The target is threonine aldolase from Hyphomicrobiales.

Target sequence: MIFSSDNWSGAAQFDAYFAGDLWLNLARHANAMAAHLAEGITASKTSRLAWQADTNEVFAILKKDVAAKLRQRGAIFYDWPVPQDLDGSLAPDEGLHRLVTSFATRADDVDLFVSAC

Starting minibinder sequence: QHRYRSIGFKSREEFEQAKREAPPEVREFLERAEAGELTPAQIDENAARVARMVSKAEKRRQQQ

This is the structural model for those sequences.
């Protein structure tokens, strides 16, 4: 079951909700992996970010053949509707994709993803 | 052992610790994941929601 975190107003509320440091460290890792992924995509030859990464989500503009190759290699990521303010900035062979990292994402997974970009 | 990695944990011990430190809603989610009741997409979306929640709390902590 998914729960809402939108009503939280500070670090003290987080500490009351999660005991110990494990979940904090897991979230820090997820965000570090997203930053690593975003850096790799920015440095890539064929791929770019749609906007800067904020949390554990990375929105990437990938060529369709790159996306297909990544999925063939086992990557799981989501097609995303192109918002109006980006309409016309993508080539016909490009798509917008939502890439999600988590506490389970490994640096090797990120490196493998970026290698195809 | 492999089943715990498929739901995002290094070992059964880490999974049990995650349950102990989680609030009831997250603990219930973890139990459903352990029982095989969730698809990979459901696991990813819930993991992302927890990560976003912690990120928001961490940003507010930095502002204090």
């Amino acid at each position: 079951m998914i729960f809402s975190s939108d009503n939280w107003s500070g670090a003290a509320q987080f500490d009351a909700y999660f005991a110990g440091d494990l979940w904090l460290n897991l979230a820090r890792h997820a965000n570090a992996m997203a930053a690593h992924l975003a850096e790799g995509i920015t440095a890539s030859k064929t791929s770019r970010l749609a906007w800067q990464a904020d949390t554990n989500e990375v929105f990437a503009i990938l060529k369709k053949d790159v996306a297909a190759k990544l999925r063939q290699r086992g990557a799981i990521f989501y097609d995303w509707p192109v918002p109006q303010d980006l309409d016309g900035s993508l080539a016909p062979d490009e798509g917008l994709h939502r890439l999600v990292t988590s506490f389970a994402t490994r640096a090797d997974d990120v490196d493998l993803f970026v290698s195809a970009c | 052992q492999h089943r715990y990695r498929s739901i995002g944990f290094k070992s059964r011990e880490e999974f049990e610790q995650a349950k102990r430190e989680a609030p009831p809603e997250v603990r219930e989610f973890l139990e459903r994941a352990e029982a095989g009741e969730l698809t990979p997409a459901q696991i990813d979306e819930n993991a992302a929601r927890v990560a976003r929640m912690v990120s928001k709390a961490e940003k507010r902590r930095q502002q204090q």

All structures and binding effects described here are computed predictions, not measurements.

Trial 1 makes the binder substitutions A22Y+M53L, which are predicted to impair binding. A loop alanine becomes a bulky aromatic, and a helix 4 methionine becomes a branched leucine. Neither this variant nor the starting design can be placed reliably on the target, so contacts cannot explain the result. The starting design remains the baseline, the best design so far, on which each trial is built and against which it is judged.

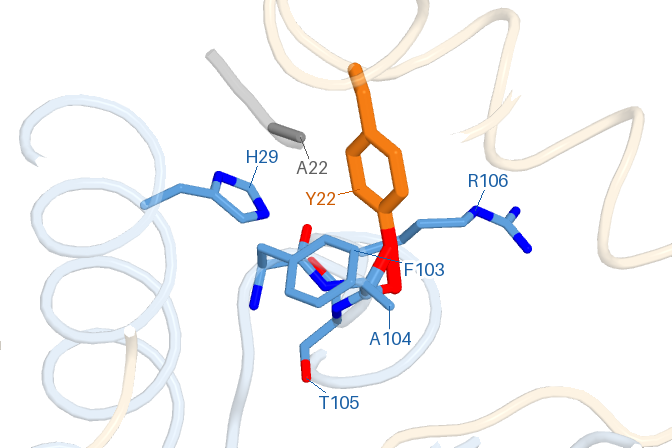
A22Y, with the old binder overlaid on the new pose, the old side chain in gray, the new one in orange, and target residues including His29, Phe103 and Arg106 in blue. Throughout, dashed lines are the polar contacts of just the one model drawn; some don't hold up in repeat predictions, and the text doesn't count them.

In trial 2, E21M is expected to give a weaker binder. It exchanges a negative charge in helix 2 for a flexible nonpolar side chain. The binding geometry stays too uncertain to suggest a cause, and Glu21 is kept.

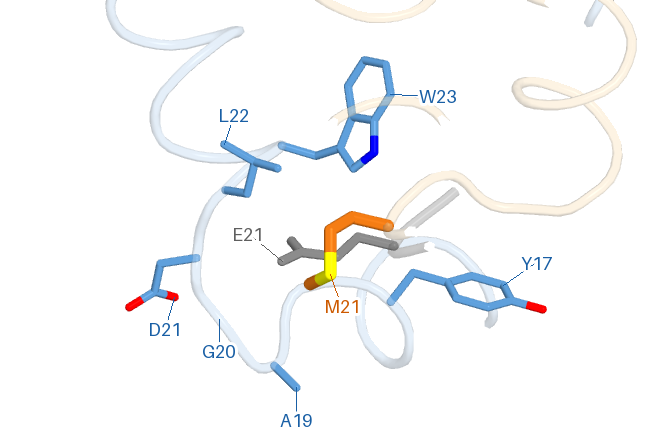
E21M beside target Tyr17, Ala19, Leu22 and Trp23.

Trial 3 introduces A18F+E25L, and the modelled interaction gets weaker. Both substitutions add hydrophobic surface, on helices 2 and 3 respectively, yet the binder still finds no well-defined position. Their effects cannot be separated, and both are dropped.

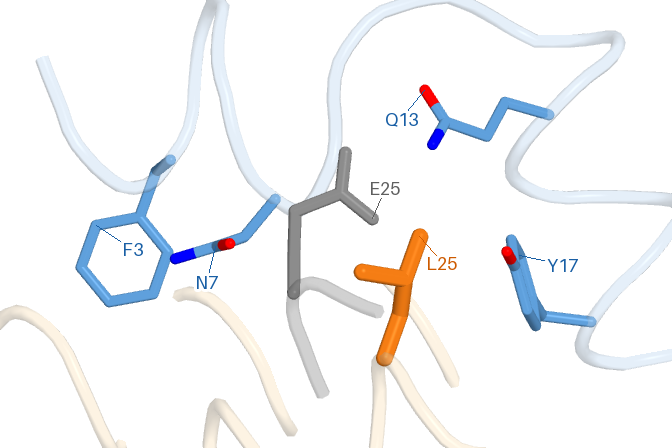
E25L with target Phe3, Asn7, Gln13 and Tyr17.

Trial 4, A18I+R49D, is predicted to be damaging. It puts a branched side chain in helix 2 and reverses a charge in helix 4. Again there is no dependable complex to interpret, and the baseline stands.

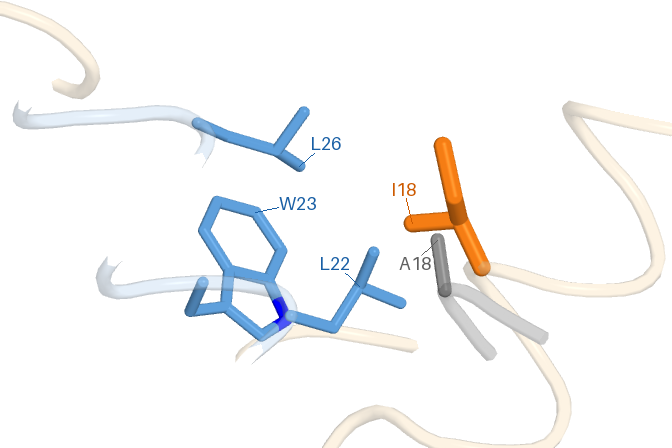
A18I near target Leu22, Trp23 and Leu26.

Trial 5, A51V, is predicted to improve binding greatly. The binder now takes a well-defined position, with Val51 in helix 4 nestled against target Ala27, Ala30, Asn56 and Ser102. Valine's two extra methyl groups plausibly fill a shallow hollow among these small residues that alanine leaves open. As the only substitution, it accounts for the gain, and this variant becomes the baseline.

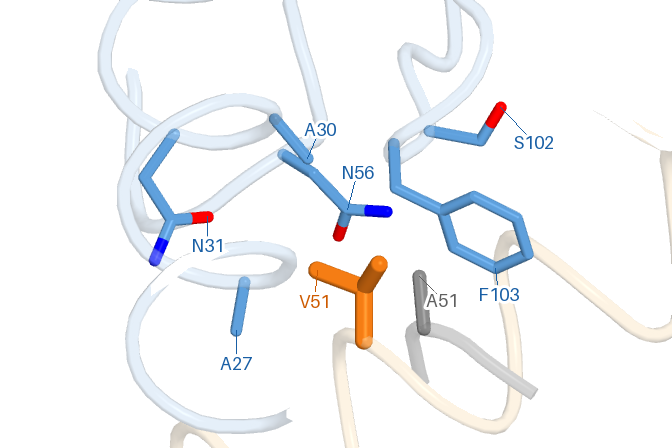
A51V among target Ala27, Ala30, Asn56 and Ser102.

With V51A+K59L in trial 6, the modelled interaction gets much weaker. The pair removes the valine just gained, along with the helix 4 lysine that forms a salt bridge to target Asp54, and the binder's placement becomes uncertain again. Given trial 5, the reversion is probably enough to explain this, while the cost of K59L is unknown. Val51 and Lys59 stay.

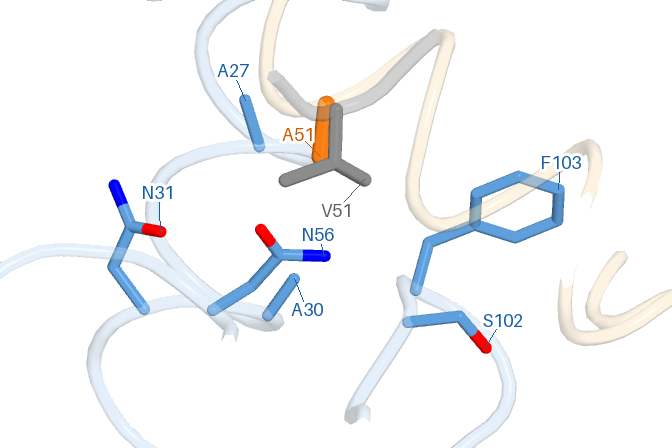
V51A with target Ala27, Ala30, Asn56 and Ser102.

Trial 7 combines I7M+V51Y and is expected to yield a far weaker binder. In the baseline, Ile7 of helix 1 only grazes target Phe103 and Ala104, whereas Val51 is closely surrounded. The variant has no reliable placement and is discarded. A tyrosine ring may be too large for the space that suits valine, although I7M could also contribute.

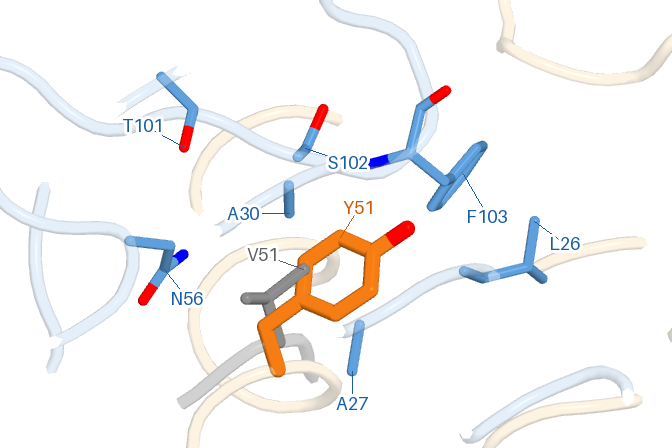
V51Y with target Ala27, Ala30, Asn56, Ser102 and Phe103.

In trial 8, N46Q is predicted to be tolerated, with essentially no change in binding. Neither asparagine nor the longer glutamine makes a consistent target contact from this helix 4 position, which fits the neutral result. The baseline keeps Asn46.

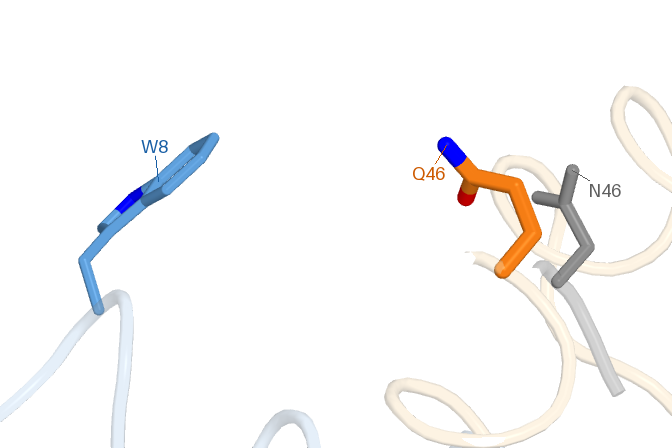
N46Q near target Trp8.

Trial 9, A18Y, is predicted to be severely damaging. Binder Ala18 lies against target Trp23 and also hydrogen-bonds to it through the backbone, but with tyrosine the complex is no longer well defined. Such a close approach by helix 2 probably leaves room for only a small side chain. The phenylalanine and isoleucine of trials 3 and 4 fit this reading, though neither is tested alone. Ala18 is retained.

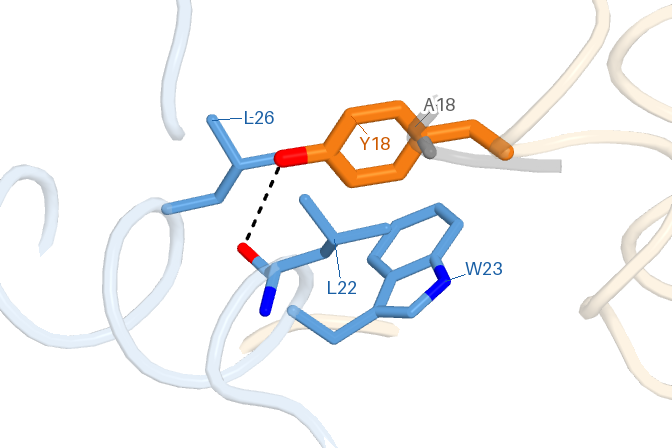
A18Y beside target Leu22, Trp23 and Leu26.

Trial 10 makes E25P, and the modelled interaction is about as strong as before. Binder Glu25 touches target Phe3, while proline has no lasting contact, so that interaction seems to matter little. The position is in the first turn of helix 3, where proline is usually easy to accommodate. The substitution is not carried forward.

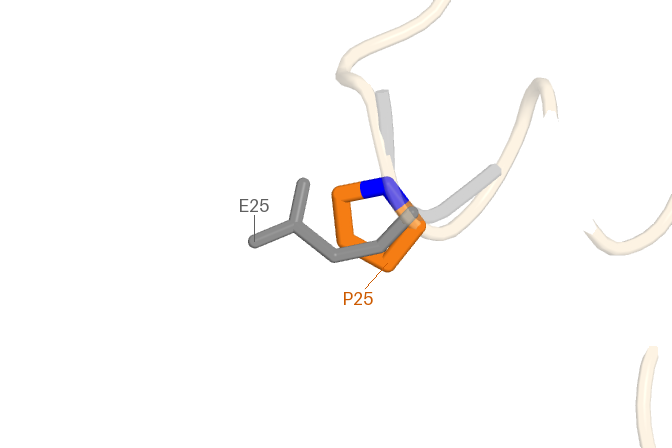
E25P, with the old binder overlaid on the new pose and no target residue near enough to show.

In trial 11, E21G+L30P is predicted to impair binding sharply. In the baseline, Glu21 rests against target Ala19, shares a backbone hydrogen bond with it, and bonds to the backbone of target Leu22. Binder Leu30 contacts target Trp23. The variant cannot be placed with confidence and is dropped. Glycine may loosen helix 2, and a proline well inside helix 3 is likely to disrupt it, so either could be responsible.

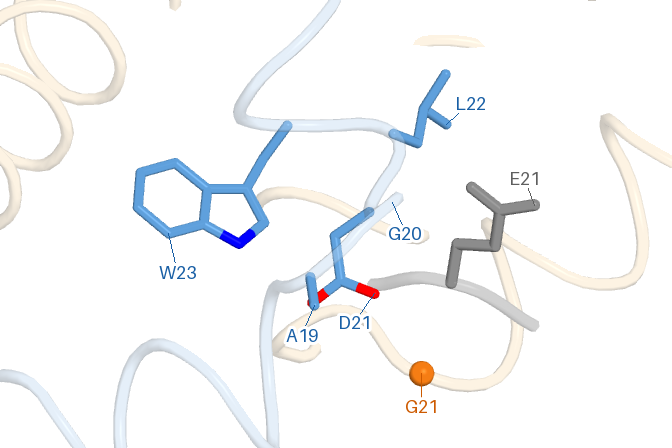
E21G alongside the target stretch from Ala19 to Trp23.

Trial 12, E21K, is expected to bind about as well as the baseline. Lysine gives up the glutamate's hydrogen bonds and only brushes target Tyr17, Leu22 and Trp23. Binder Ala22 loses touch with target Trp23, while binder Ala57 and Arg60 gain contacts with target Asp15 and Ala12, respectively, which may compensate. Glu21 stays, but its apparent dispensability suggests that trial 11 suffers more from backbone disruption than from losing the carboxylate.

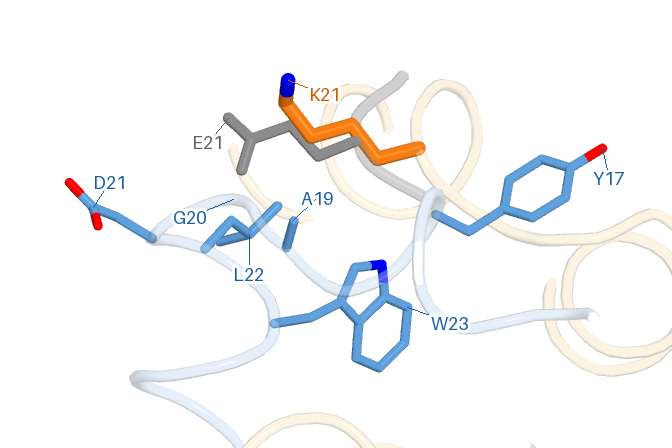
E21K with target Tyr17, Ala19, Leu22 and Trp23.

N46E, in trial 13, leaves predicted binding about the same. Like the asparagine it replaces, glutamate has no steady partner on the target. In this baseline the position appears indifferent to an added charge as well as to added length, and Asn46 is kept.

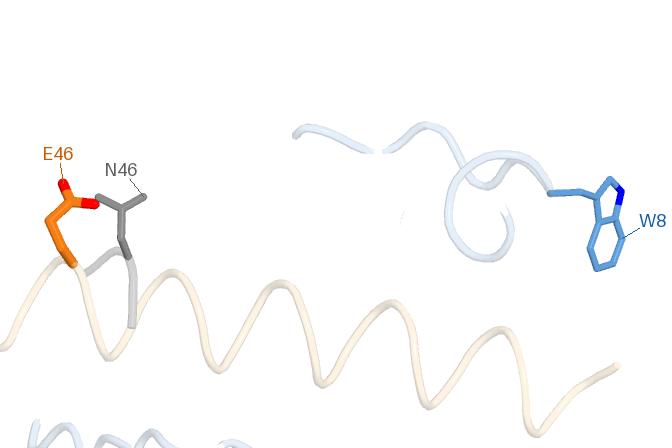
N46E near target Trp8.

Trial 14 introduces V54W, and the modelled interaction gets weaker. From helix 4, both side chains meet the same hydrophobic patch of target Phe18, Trp23, Leu24 and Ala27. Elsewhere, binder Leu30 parts from target Trp23 and binder Glu58 from target Leu24, while binder Glu25 and Arg52 reach target Trp8 and Glu57, respectively. The large indole may be wedging its neighbors away from a patch that valine already fits. Val54 remains.

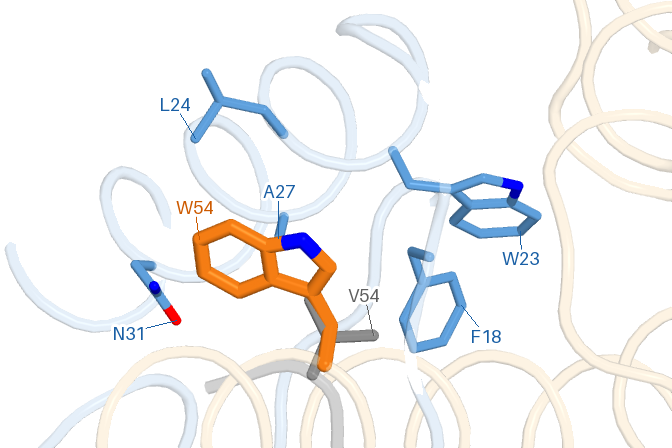
V54W against target Phe18, Trp23, Leu24 and Ala27.

Trial 15, E14Q+S55T, is predicted to be highly advantageous. In helix 2, the neutral Gln14 contacts target Leu26, whereas glutamate lies against target Leu22. In helix 4, threonine preserves the serine's hydrogen bond to target Asn31 but not its contact with the target's own Thr55.

The wider interface also changes. Binder Gly8 gains backbone-to-backbone hydrogen bonds with target Phe103 and Ala104, and binder Arg5 comes near the like-charged target Arg106. Binder Glu21 and Ala48 lose hydrogen bonds to target Leu22 and Asn56, respectively, and binder Ala47 leaves target Phe103. Removing a charge beside two leucines, or adding a methyl group beside the bond to Asn31, may help the binder seat better. Neither is tested alone, and both substitutions enter the new baseline.

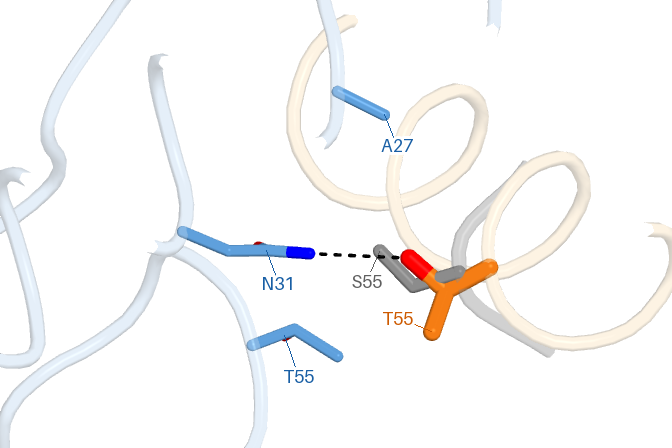
S55T with target Ala27, Asn31 and Thr55.

In trial 16, R5Q+P23S is expected to make a much weaker binder. Arg5 in helix 1 hydrogen-bonds to the backbone of target Ala104, whereas glutamine holds no steady contact. The binder's loop residue Pro23 sits against target Phe14, Tyr17 and Phe18, and serine keeps only Tyr17. The binder shifts, and despite some new contacts its Gly8 hydrogen bonds are lost. Proline's rigid nonpolar ring probably suits the aromatic cluster better, and any relief of repulsion from target Arg106 is outweighed. Neither substitution is kept.

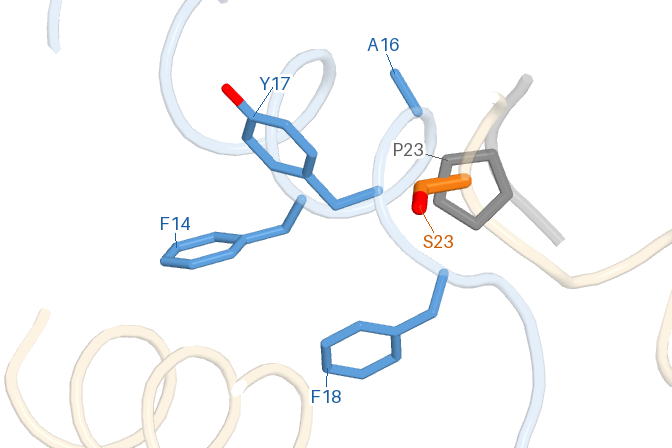
P23S beside target Phe14, Tyr17 and Phe18.

Trial 17, A41G, is predicted to impair binding severely. Ala41, near the start of helix 4, leans on target Tyr78, which glycine hardly reaches. Binder Gly8 again loses its bonds to target Phe103 and Ala104, although binder Gln14 and Val51 pick up target Leu22 and Ala30, respectively. The alanine methyl likely both supports the helix and anchors it on the aromatic ring. The baseline keeps Ala41.

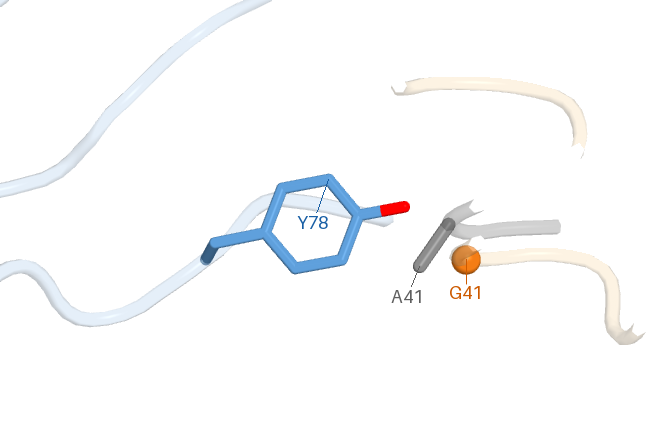
A41G next to target Tyr78.

With A48T+R60S in trial 18, the modelled interaction gets far weaker. Both positions are in helix 4. Ala48 fits against target Glu57, while threonine only skims target Asn56, Arg98 and Val100. Arg60 forms a salt bridge to target Asp15, touches target Ala12 and hydrogen-bonds to the backbone of target Ala11, whereas serine merely contacts Ala11. The binder moves, losing the bond between its Gly8 and target Phe103. Crowding at position 48, lost reach and charge at position 60, or both may be the cause, and the pair is dropped.

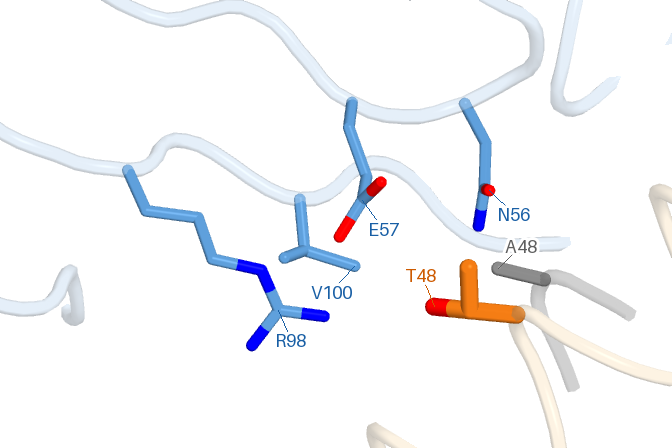
A48T with target Asn56, Glu57, Arg98 and Val100.

Trial 19, E58I, is predicted to be strongly damaging. Isoleucine maintains this helix 4 position's contact with target Leu24 but cannot replace the glutamate's salt bridge to target Arg28. Binder Gly8, Lys10 and Gln14 also lose contacts, and a new salt bridge from binder Lys56 to target Asp6 evidently does not compensate. The charge pair with Arg28 probably helps hold the binder in register, and Glu58 is retained.

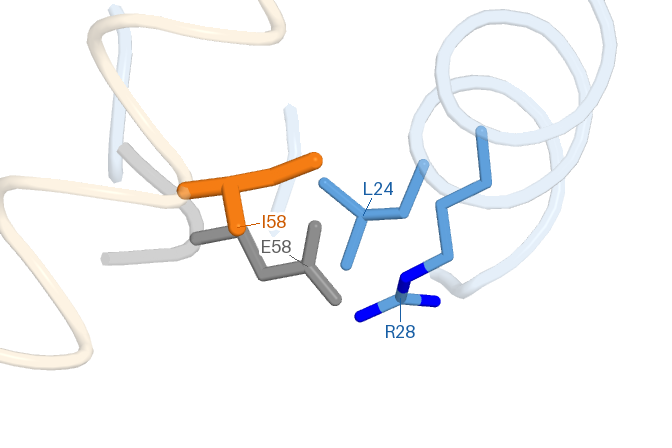
E58I beside target Leu24 and Arg28.

The best design overall comes from trial 15. It carries E14Q+A51V+S55T, has a confidently modelled interface, and is expected to be a far stronger binder than the starting design.

Final sequence: QHRYRSIGFKSREQFEQAKREAPPEVREFLERAEAGELTPAQIDENAARVVRMVTKAEKRRQQQ

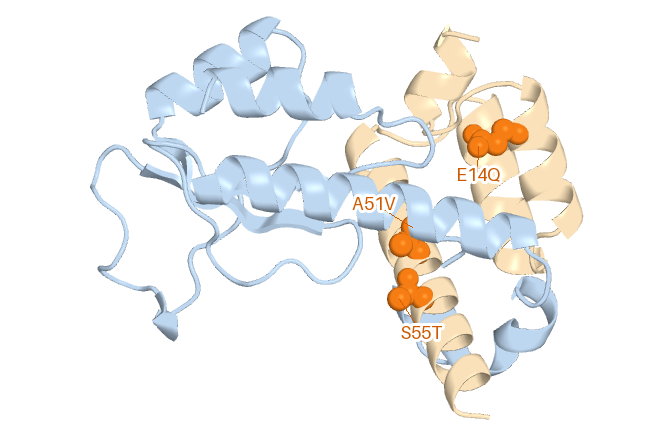
The whole final complex, with the target in pale blue, the binder in pale orange, and the side chains changed by E14Q+A51V+S55T as orange spheres.

Against this target, the predictions favor an interface built on binder helix 4, with compact hydrophobic side chains at its center. Val51 fits against target Ala27, Asn56 and Phe103, and Val54 covers the patch around target Trp23. The same helix does best with alanine at position 41, facing target Tyr78, and an acidic residue at position 58, pairing with target Arg28. In helix 2, a small Ala18 appears to allow a close approach to target Trp23.

Evidence from paired substitutions also favors binder Gln14 together with Thr55, and is consistent with keeping Pro23 on the target's aromatic cluster, Arg60 opposite target Asp15, and binder Arg5 and Ala48. The backbone bond from binder Gly8 to target Phe103 looks worth preserving, since it appears with the gain in trial 15 and disappears in every later variant. Binder positions 21, 25 and 46 accept some substitutions without benefit, at least in the A51V baseline.

The predictions argue against large aromatics at binder positions 18 and 54, and probably 51, against glycine at 41, and against trading the salt bridge at 58 for a hydrophobic contact. Proline is tolerated at the start of helix 3 but is probably best avoided within it.